# Redesigning an antibody Fv against a Thalassospira PepSY domain-containing protein

The target, a PepSY domain-containing protein from Thalassospira: MLKILAAVVALSTYGFLPTLASAEEVSCNAPKDQWQKPEALQTMLEAKGWKVKRIKTEDGCYEVYALDDKGERVETFFDPASLEAVNKKDGD

The starting Fv, numbered sequentially along each chain: VH: EVQLQQSGPELVKPGASVKMSCKASGYTSTGFSSHWVKQKPGQGLEWIGYIMLSIGYIKYNEKFKGKATLTSDKSSSTAYMELSSLTSEDSAVYYCARSYYIDYWGQGTLVTVSA VL: DIVMTQSPATLSVTPGDRVSLSCRASQSIEDYVHWYRQKSHESPRLLIKYADDLDSGIPSRFSGSGSGSDFTLSINSVEPEDVGVYYCQNFKSSTYTFGSGTKLEIK

A model of the two together, with the target as the first chain:
Amino acid sequence: MLKILAAVVALSTYGFLPTLASAEEVSCNAPKDQWQKPEALQTMLEAKGWKVKRIKTEDGCYEVYALDDKGERVETFFDPASLEAVNKKDGD
Amino acid sequence: EVQLQQSGPELVKPGASVKMSCKASGYTSTGFSSHWVKQKPGQGLEWIGYIMLSIGYIKYNEKFKGKATLTSDKSSSTAYMELSSLTSEDSAVYYCARSYYIDYWGQGTLVTVSA
Amino acid sequence: DIVMTQSPATLSVTPGDRVSLSCRASQSIEDYVHWYRQKSHESPRLLIKYADDLDSGIPSRFSGSGSGSDFTLSINSVEPEDVGVYYCQNFKSSTYTFGSGTKLEIK
Repeated sequence: MLKILAAVVALSTYGFLPTLASAEEVSCNAPKDQWQKPEALQTMLEAKGWKVKRIKTEDGCYEVYALDDKGERVETFFDPASLEAVNKKDGD
Repeated sequence: EVQLQQSGPELVKPGASVKMSCKASGYTSTGFSSHWVKQKPGQGLEWIGYIMLSIGYIKYNEKFKGKATLTSDKSSSTAYMELSSLTSEDSAVYYCARSYYIDYWGQGTLVTVSA
Repeated sequence: DIVMTQSPATLSVTPGDRVSLSCRASQSIEDYVHWYRQKSHESPRLLIKYADDLDSGIPSRFSGSGSGSDFTLSINSVEPEDVGVYYCQNFKSSTYTFGSGTKLEIK
């Protein structure tokens, strides 16, 4: 998966430079015939203690609106084939 | 209760840039998206875009690509918007709001572009 | 972009009236519509989420209905505090566009 990263330019500078969050194009590229149903994602997340409010499709990904296992609001993306979370790490 | 505090009003010259902030307080996670909305005086609401603080995903209204730049500082639960190459058409109140119902709104930041 | 068309542009009413505000999406957005009220000099406030789900703390005189492309916000007995501009918003996956608003006034 190719990601567009906004580089953090601040080197060793502290106090006045906020950590710049990278602008990323989140793109899930699984063919539609490999997609699992959104119900499978909901079941998986609910097994982890999440309360899923909505699942919708955005840019080829499942976008989840939920409360996490601590009751905090969460909005993030999952790959619709692997059901793995999409994040800034290499975990796609 | 979540509260969104926006930075104060800005009086700026044409061609300049302005960067405004929106800080969330109250014991909430950074799993929210921060939406930005423009409202010109006496006019309706115009969606600019959002930044998903959890993963840094950004989506723009096409009209604002190149005009608005969204960033965030996840550790301080703060979202930022920078407007570049300001013209009188950019004079407006700019709201930040938190998803996923867009039920938390900031008080707005007034930007006045004046020669 | 999905265009949200609101009607009427202005609605003048007497307290106690039952009113309905219309919002039409240019294509189906299922139930992905939110409604807001903005009082003069205030930030917008969420009233109804996902077409018919009343937000916490909003009086029960407000209700929402519709699905697909035609949506309605209803107030079954308008009160003076309901004056303001009402916006619908597309919350489907494209651009999250607002309607042009309906101004609710008291005669």

However plausible they look, all structures and binding effects here are computed, not measured.

## Heavy-chain Phe32 to Leu, Ser34 to Met and Tyr57 to Arg; light-chain Phe91 to Glu

Before we order this mutant, does it hurt predicted binding? No, it helps, and it replaces the starting design as our reference, the best design so far.

In CDR-H1, Leu32 keeps phenylalanine's contact with target Arg73 and adds Val74, while Met34 makes no lasting contact. In CDR-H2, Arg57 gives up target Phe77 and Asp59 but hydrogen-bonds to the backbone of Val86 and Asn87. Light-chain Glu91 adds a salt bridge to target Lys56 and a hydrogen bond to Tyr65. That charge pairing looks favorable, but we cannot divide the credit.

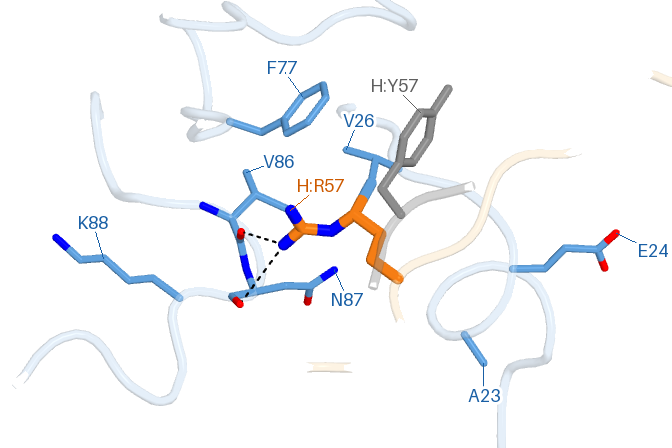
Heavy-chain Tyr57 to Arg near target Val26, Phe77, Val86 and Asn87, with the old side chain gray, the new one orange and target residues blue. Dashes in these pictures mark polar contacts in a single prediction; the discussion ignores those that don't recur across predictions.

## Light-chain Ser94 to Lys

Does Ser94 to Lys gain or lose predicted affinity relative to the reference? Neither, so the reference stays.

This CDR-L3 serine only grazes target Glu58 and Asp59. Lysine contacts the first and forms a salt bridge with the second, but the cost of shedding water may cancel the benefit.

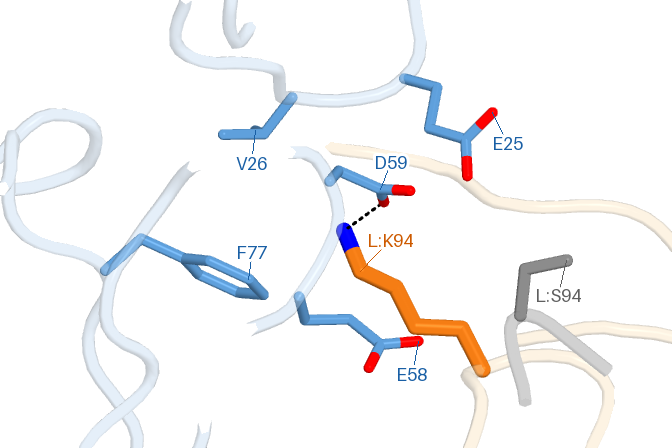
Light-chain Ser94 to Lys near target Glu58 and Asp59, with the old binder overlaid on the new pose.

## Heavy-chain Ser29 to Phe and Tyr100 to Pro; light-chain Ser94 to Lys

Is predicted binding preserved, improved or reduced by these replacements? Improved, and all three enter the reference.

In CDR-H3, Pro100 keeps tyrosine's contact with target Tyr65 but releases Ala66 and Arg73. Meanwhile, heavy-chain Met52 gains target Glu63 and Thr76, and heavy-chain Ser54 bonds to the backbone of target Glu75. Proline may shape the loop for a closer fit, though it is not tested alone. Heavy-chain position 29 has no steady contact either way, and Lys94 now hardly reaches the target.

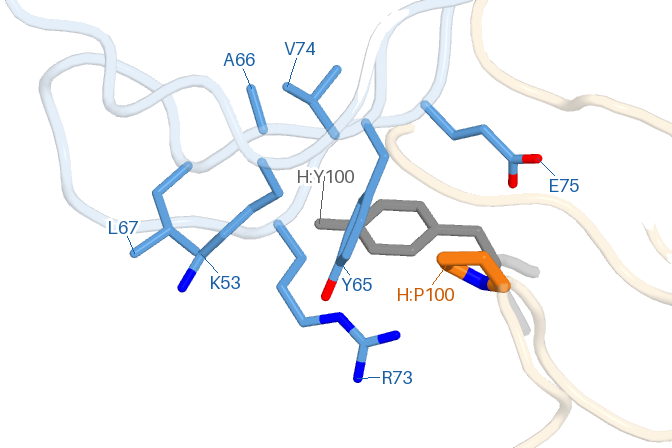
Heavy-chain Tyr100 to Pro near target Tyr65, Ala66 and Arg73.

## Heavy-chain Gly31 to Leu, Leu32 to Pro, Ser33 to Gly and Ile55 to Val

Is this mutant expected to bind worse? Yes, worse than the reference.

Leu31 adds contacts with target Glu72 and Val74, but Pro32 loses Val74, and Gly33 loses serine's hydrogen bonds to target Glu75. The shorter Val55 keeps target Val26 while dropping Phe77 and Asn87. The losses probably outweigh the additions.

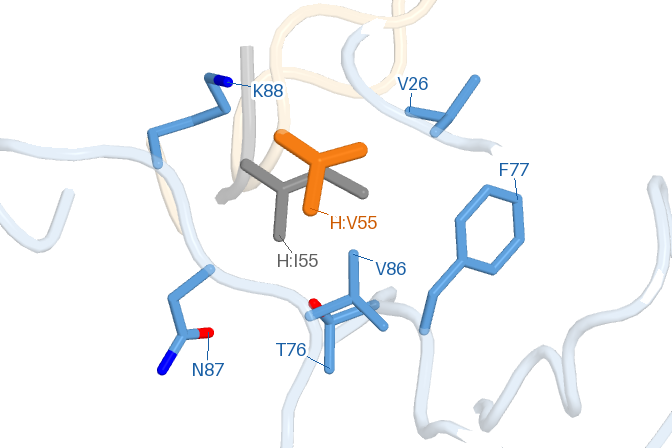
Heavy-chain Ile55 to Val near target Val26, Phe77 and Asn87.

## Heavy-chain Met52 to Val, Ile55 to Leu, Arg98 to Lys and Asp103 to Glu

How does this conservative-looking mutant compare with the reference? It is predicted to bind far worse.

No reliable complex emerges, so we can read only the old contacts. Met52 spans target Glu63, Glu75, Thr76 and Phe77, a reach valine probably lacks. Ile55 also meets target Phe77, while Asp103 pairs with target Arg73, close to heavy-chain Arg98. Any of the replacements could be responsible.

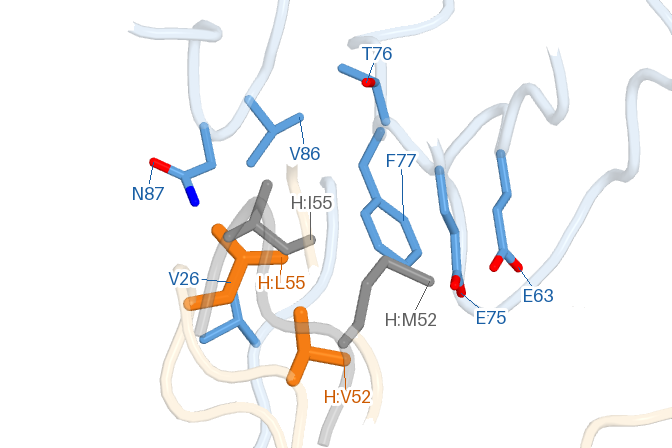
Heavy-chain Ile55 to Leu and Met52 to Val near target Val26, Glu63, Glu75 and Phe77.

## Heavy-chain Leu32 to Asp, Ile55 to Leu and Arg57 to Tyr; light-chain Ser93 to Lys

Before these go on the order sheet, do they hurt? Yes, predicted binding suffers badly.

Asp32 gains a salt bridge to target Arg73 but loses Val74, and Lys93 makes a backbone hydrogen bond to target Glu58. Leu55 slips away from target Val26 and Phe77. In the reference, Arg57 has come to pair with target Glu58 and Asp59, which neutral tyrosine cannot do. A weakened CDR-H2 is a plausible cause.

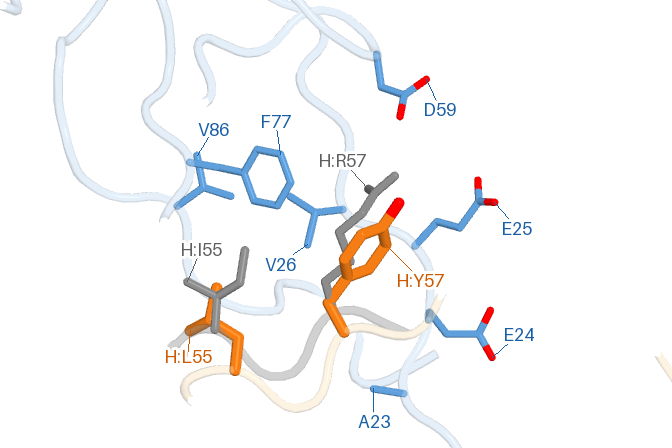
Heavy-chain Arg57 to Tyr and Ile55 to Leu near target Val26, Asp59 and Phe77.

## Light-chain Lys92 to Leu

Can you tell whether Lys92 to Leu gains or loses affinity? The prediction shows neither, and we keep lysine.

Both residues bond to target Lys56 through their own backbone, which may explain the tolerance. Neighboring light-chain Glu91 loses its salt bridge to that lysine without evident cost.

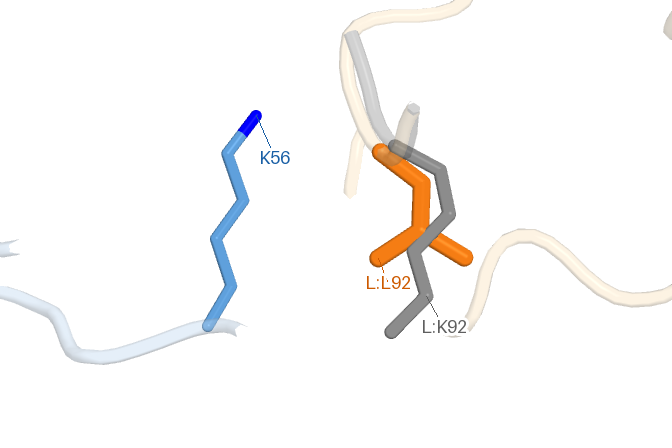
Light-chain Lys92 to Leu beside target Lys56.

## Light-chain Ser93 to Arg

Following Ser93 to Arg, is modelled binding preserved, improved or reduced? Reduced.

Arginine, like serine, only brushes target Glu58, so no charge pair forms. Elsewhere, heavy-chain Lys59 loses its salt bridge to target Asp59, and heavy-chain Lys74 approaches target Lys88. These indirect shifts may explain the loss.

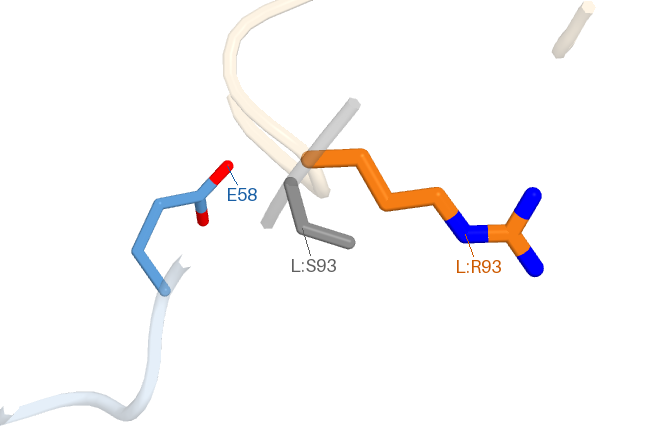
Light-chain Ser93 to Arg beside target Glu58.

## Heavy-chain Leu32 to Ile, Ile55 to Asn and Arg57 to His

Will this mutant bind worse? Yes, according to the prediction.

Ile32 keeps leucine's contacts and adds target Glu75. Polar Asn55, however, leaves target Val26 and Phe77. His57 still touches both, but lacks arginine's salt bridges to target Glu58 and Asp59. Again, CDR-H2 looks the likelier source of trouble.

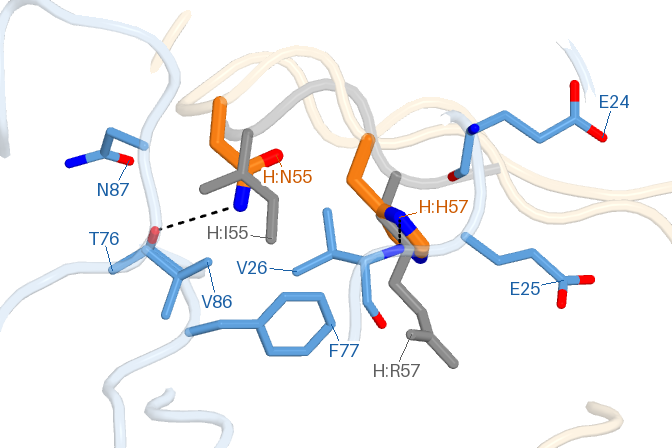
Heavy-chain Arg57 to His and Ile55 to Asn near target Glu24, Val26, Phe77 and Asn87.

## Light-chain Asp31 to Asn, Tyr32 to Phe, Ser93 to Tyr and Tyr96 to Trp

How does this mutant compare with the reference? Its computed binding is weaker.

In CDR-L1, Asn31 reduces a salt bridge with target Arg54 to a hydrogen bond, while Phe32 still lies against target Arg54 and Lys56. Tyr93 gains contact with target Glu58, and Trp96 loses tyrosine's faint contacts. The missing charge is a reasonable suspect, though unproven.

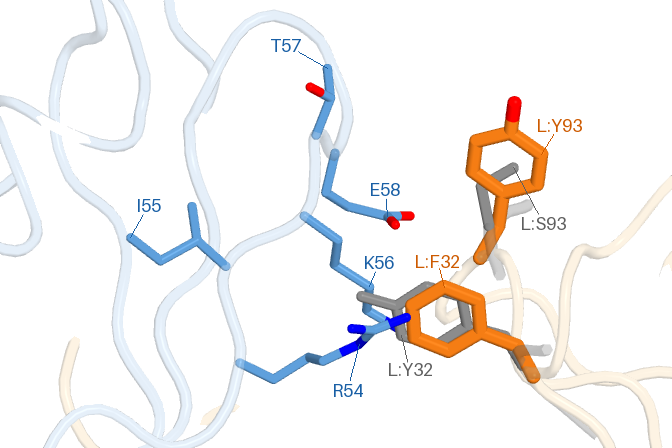
Light-chain Tyr32 to Phe and Ser93 to Tyr near target Arg54, Lys56 and Glu58.

## Heavy-chain Ser99 to Gly

Before we order Ser99 to Gly, does it hurt predicted binding? No, it helps, and glycine joins the reference.

Serine's hydrogen bond to target Glu75 disappears, but heavy-chain Leu32 and Pro100 now both rest against that glutamate. Removing the side chain seems to let its neighbors settle closer, which may be worth more than the bond.

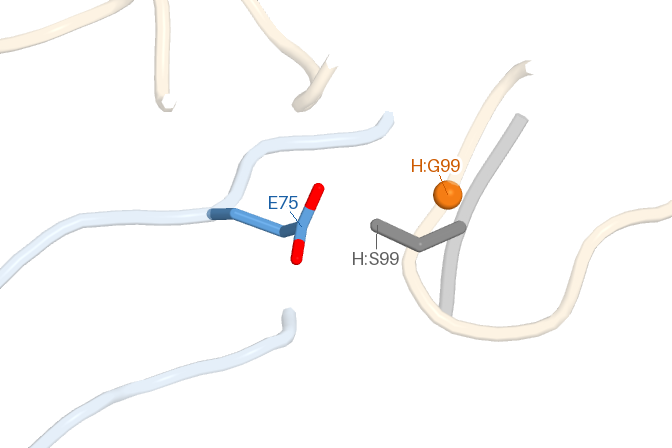
Heavy-chain Ser99 to Gly beside target Glu75.

## Heavy-chain Leu32 to Ile, Gly99 to Lys and Asp103 to Ser; light-chain Tyr32 to Phe

Does this mutant gain or lose predicted affinity? It loses a great deal.

Lys99 forms salt bridges with target Glu63 and Glu75, but also approaches the positive target Lys56. Ser103 abandons the salt bridge to target Arg73, Ile32 loses target Val74 and Glu75, and light-chain Phe32 loses target Arg54. Heavy-chain Met52 and Ser54 shed contacts too, as though the long lysine pushes the surfaces apart, although its effect is not isolated.

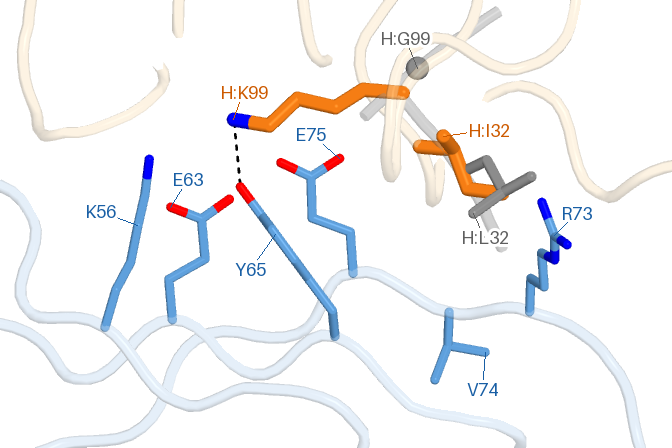
Heavy-chain Leu32 to Ile and Gly99 to Lys near target Lys56, Glu63, Arg73 and Glu75.

## Heavy-chain Gly31 to Ile, Ile55 to Asp, Arg57 to Tyr and Pro100 to Asn

Is predicted binding preserved, improved or reduced here? Sharply reduced.

The complex cannot be modelled with confidence, so the cause is uncertain. Asp55 puts a charge where isoleucine meets hydrophobic target Val26 and Phe77, and Tyr57 removes the partner of target Glu58 and Asp59. Gly31 and Pro100, both touching target Glu75, are lost as well.

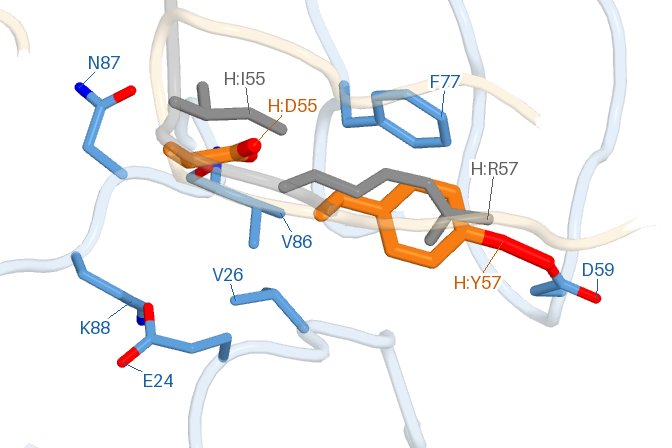
Heavy-chain Arg57 to Tyr and Ile55 to Asp near target Val26, Asp59 and Phe77.

## Heavy-chain Gly56 to Trp

Is Gly56 to Trp expected to bind worse? Yes, it falls behind the reference.

Glycine skims target Lys88, and tryptophan merely skims target Val26, so contacts explain little. Perhaps CDR-H2 needs glycine's backbone freedom here.

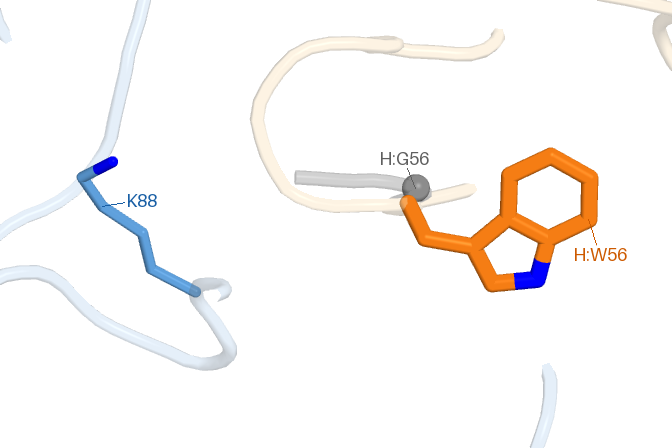
Heavy-chain Gly56 to Trp near target Lys88.

## Heavy-chain Pro100 to Phe

Following Pro100 to Phe, how does the binder compare with the reference? It is modelled to bind worse.

Phenylalanine keeps target Tyr65 and Glu75 and adds a backbone hydrogen bond to Arg73. But heavy-chain Leu32 loses target Val74 and Glu75, and heavy-chain Tyr101 loses its hydrogen bond to target Tyr65. Compact proline seems to suit its neighbors better, consistent with the earlier gain when it replaced tyrosine.

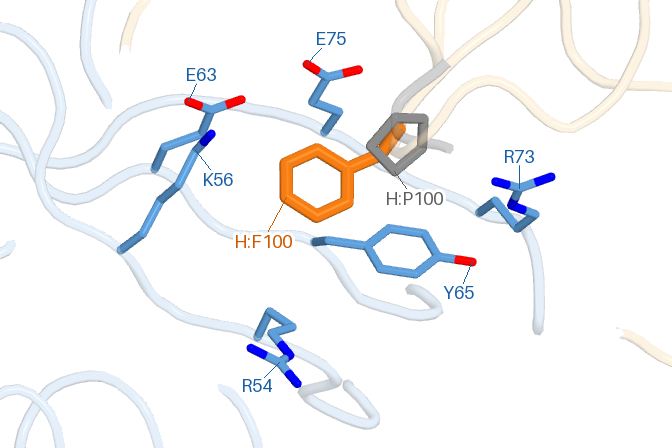
Heavy-chain Pro100 to Phe near target Tyr65, Arg73 and Glu75.

## Heavy-chain Thr28 to Pro and Arg57 to Asp; light-chain Tyr50 to Trp

Before ordering, should we expect these replacements to hurt binding? Yes, predicted binding suffers severely.

Pro28 touches target Glu72 but loses threonine's hydrogen bond. In CDR-L2, Trp50 keeps target Arg54 and adds Tyr65. Asp57 loses target Phe77 and the salt bridges to Glu58 and Asp59. Reversing the charge beside this acidic patch is the likeliest culprit.

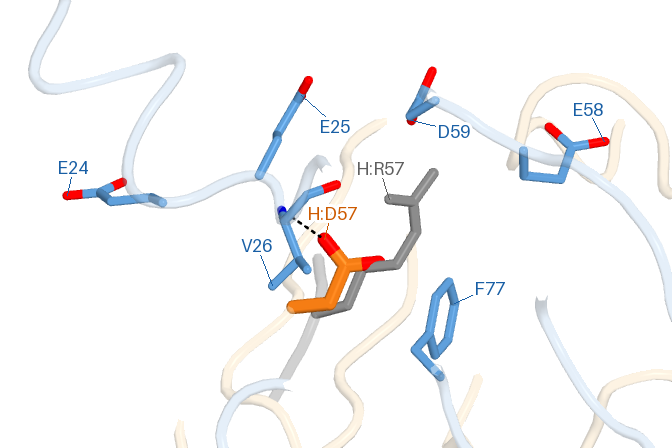
Heavy-chain Arg57 to Asp near target Val26, Glu58, Asp59 and Phe77.

## Heavy-chain Ser33 to Trp

Does Ser33 to Trp gain or lose affinity? The predicted loss is large.

Serine bonds to target Glu75 through both backbone and hydroxyl. Tryptophan yields no trustworthy complex, probably because it removes the hydroxyl and overfills the site.

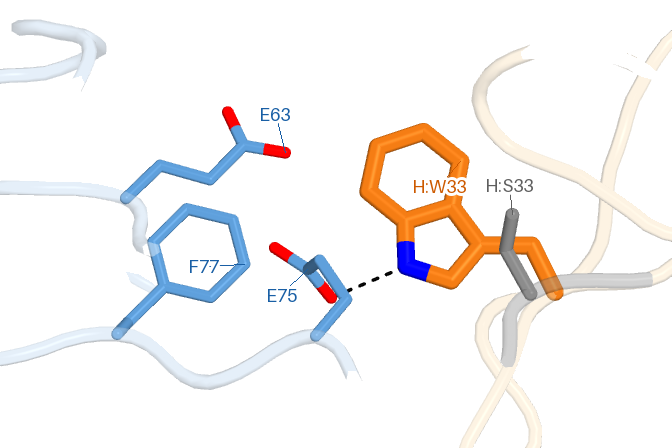
Heavy-chain Ser33 to Trp near target Glu63, Glu75 and Phe77.

## Heavy-chain Ile55 to Val, Lys59 to Arg and Arg98 to Tyr; light-chain Lys94 to Ser

Do these replacements preserve, improve or reduce predicted binding? They reduce it.

Arg59 extends its salt bridging from target Asp59 to Glu25 and Glu58, and Tyr98 removes a positive charge near target Arg73. However, Val55 trades target Val26 for Thr76, Ser94 swaps a salt bridge to target Asp59 for closer contact with Glu58, and heavy-chain Met52 loses target Glu63 and Thr76. Better charge matching in places apparently cannot offset the losses.

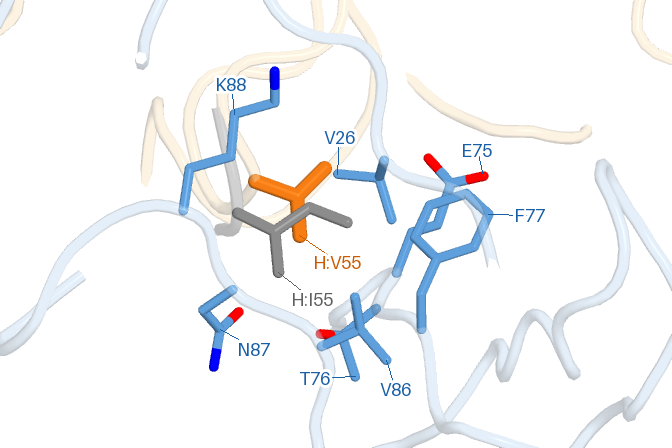
Heavy-chain Ile55 to Val near target Val26, Thr76 and Phe77.

## The resulting design

The best design is the Ser99 to Gly mutant, with a confidently modelled interface and far better predicted binding than the start. It carries heavy-chain Phe29, Leu32, Met34, Arg57, Gly99 and Pro100, and light-chain Glu91 and Lys94.

Its sequence: VH: EVQLQQSGPELVKPGASVKMSCKASGYTFTGLSMHWVKQKPGQGLEWIGYIMLSIGRIKYNEKFKGKATLTSDKSSSTAYMELSSLTSEDSAVYYCARGPYIDYWGQGTLVTVSA VL: DIVMTQSPATLSVTPGDRVSLSCRASQSIEDYVHWYRQKSHESPRLLIKYADDLDSGIPSRFSGSGSGSDFTLSINSVEPEDVGVYYCQNEKSKTYTFGSGTKLEIK

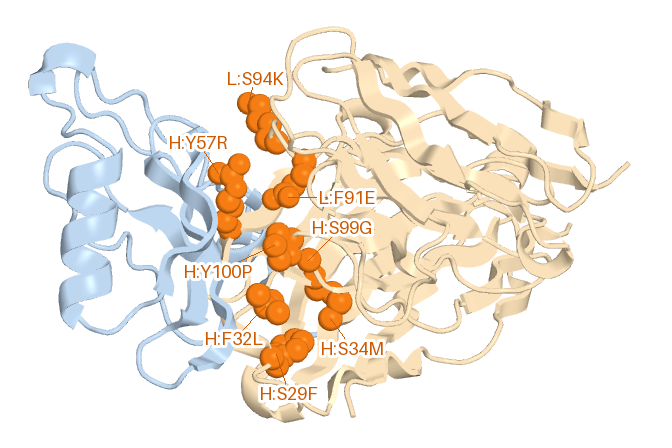
The final complex, with the target pale blue, the binder pale orange and side chains that differ from the start as orange spheres.

## What does this target want?

Around target Glu75 and Tyr65, the predictions favor a close fit: heavy-chain Gly31, Ser33 and Ser54 supply hydrogen bonds to Glu75, heavy-chain Tyr101 bonds to Tyr65, and compact Gly99 and Pro100 seem to leave room for Leu32. They also favor hydrophobic heavy-chain Met52 and Ile55 against target Phe77, with Ile55 reaching Val26.

Favored designs match charge to each patch. Heavy-chain Arg57 and Lys59 and light-chain Lys94 face the acidic target Glu58–Asp59 pair. Heavy-chain Asp103 meets target Arg73, while light-chain Asp31 and Glu91 meet target Arg54 and Lys56, supported by light-chain Tyr32, Tyr50 and Tyr96.

Single replacements argue against large aromatics at heavy-chain 33, 56 and 100, and against arginine at light-chain 93. Every mutant that replaces heavy-chain Ile55 or Arg57 also fares worse, though always alongside other changes. Above all, the predictions disfavor gaining a contact at the expense of the neighbors' fit.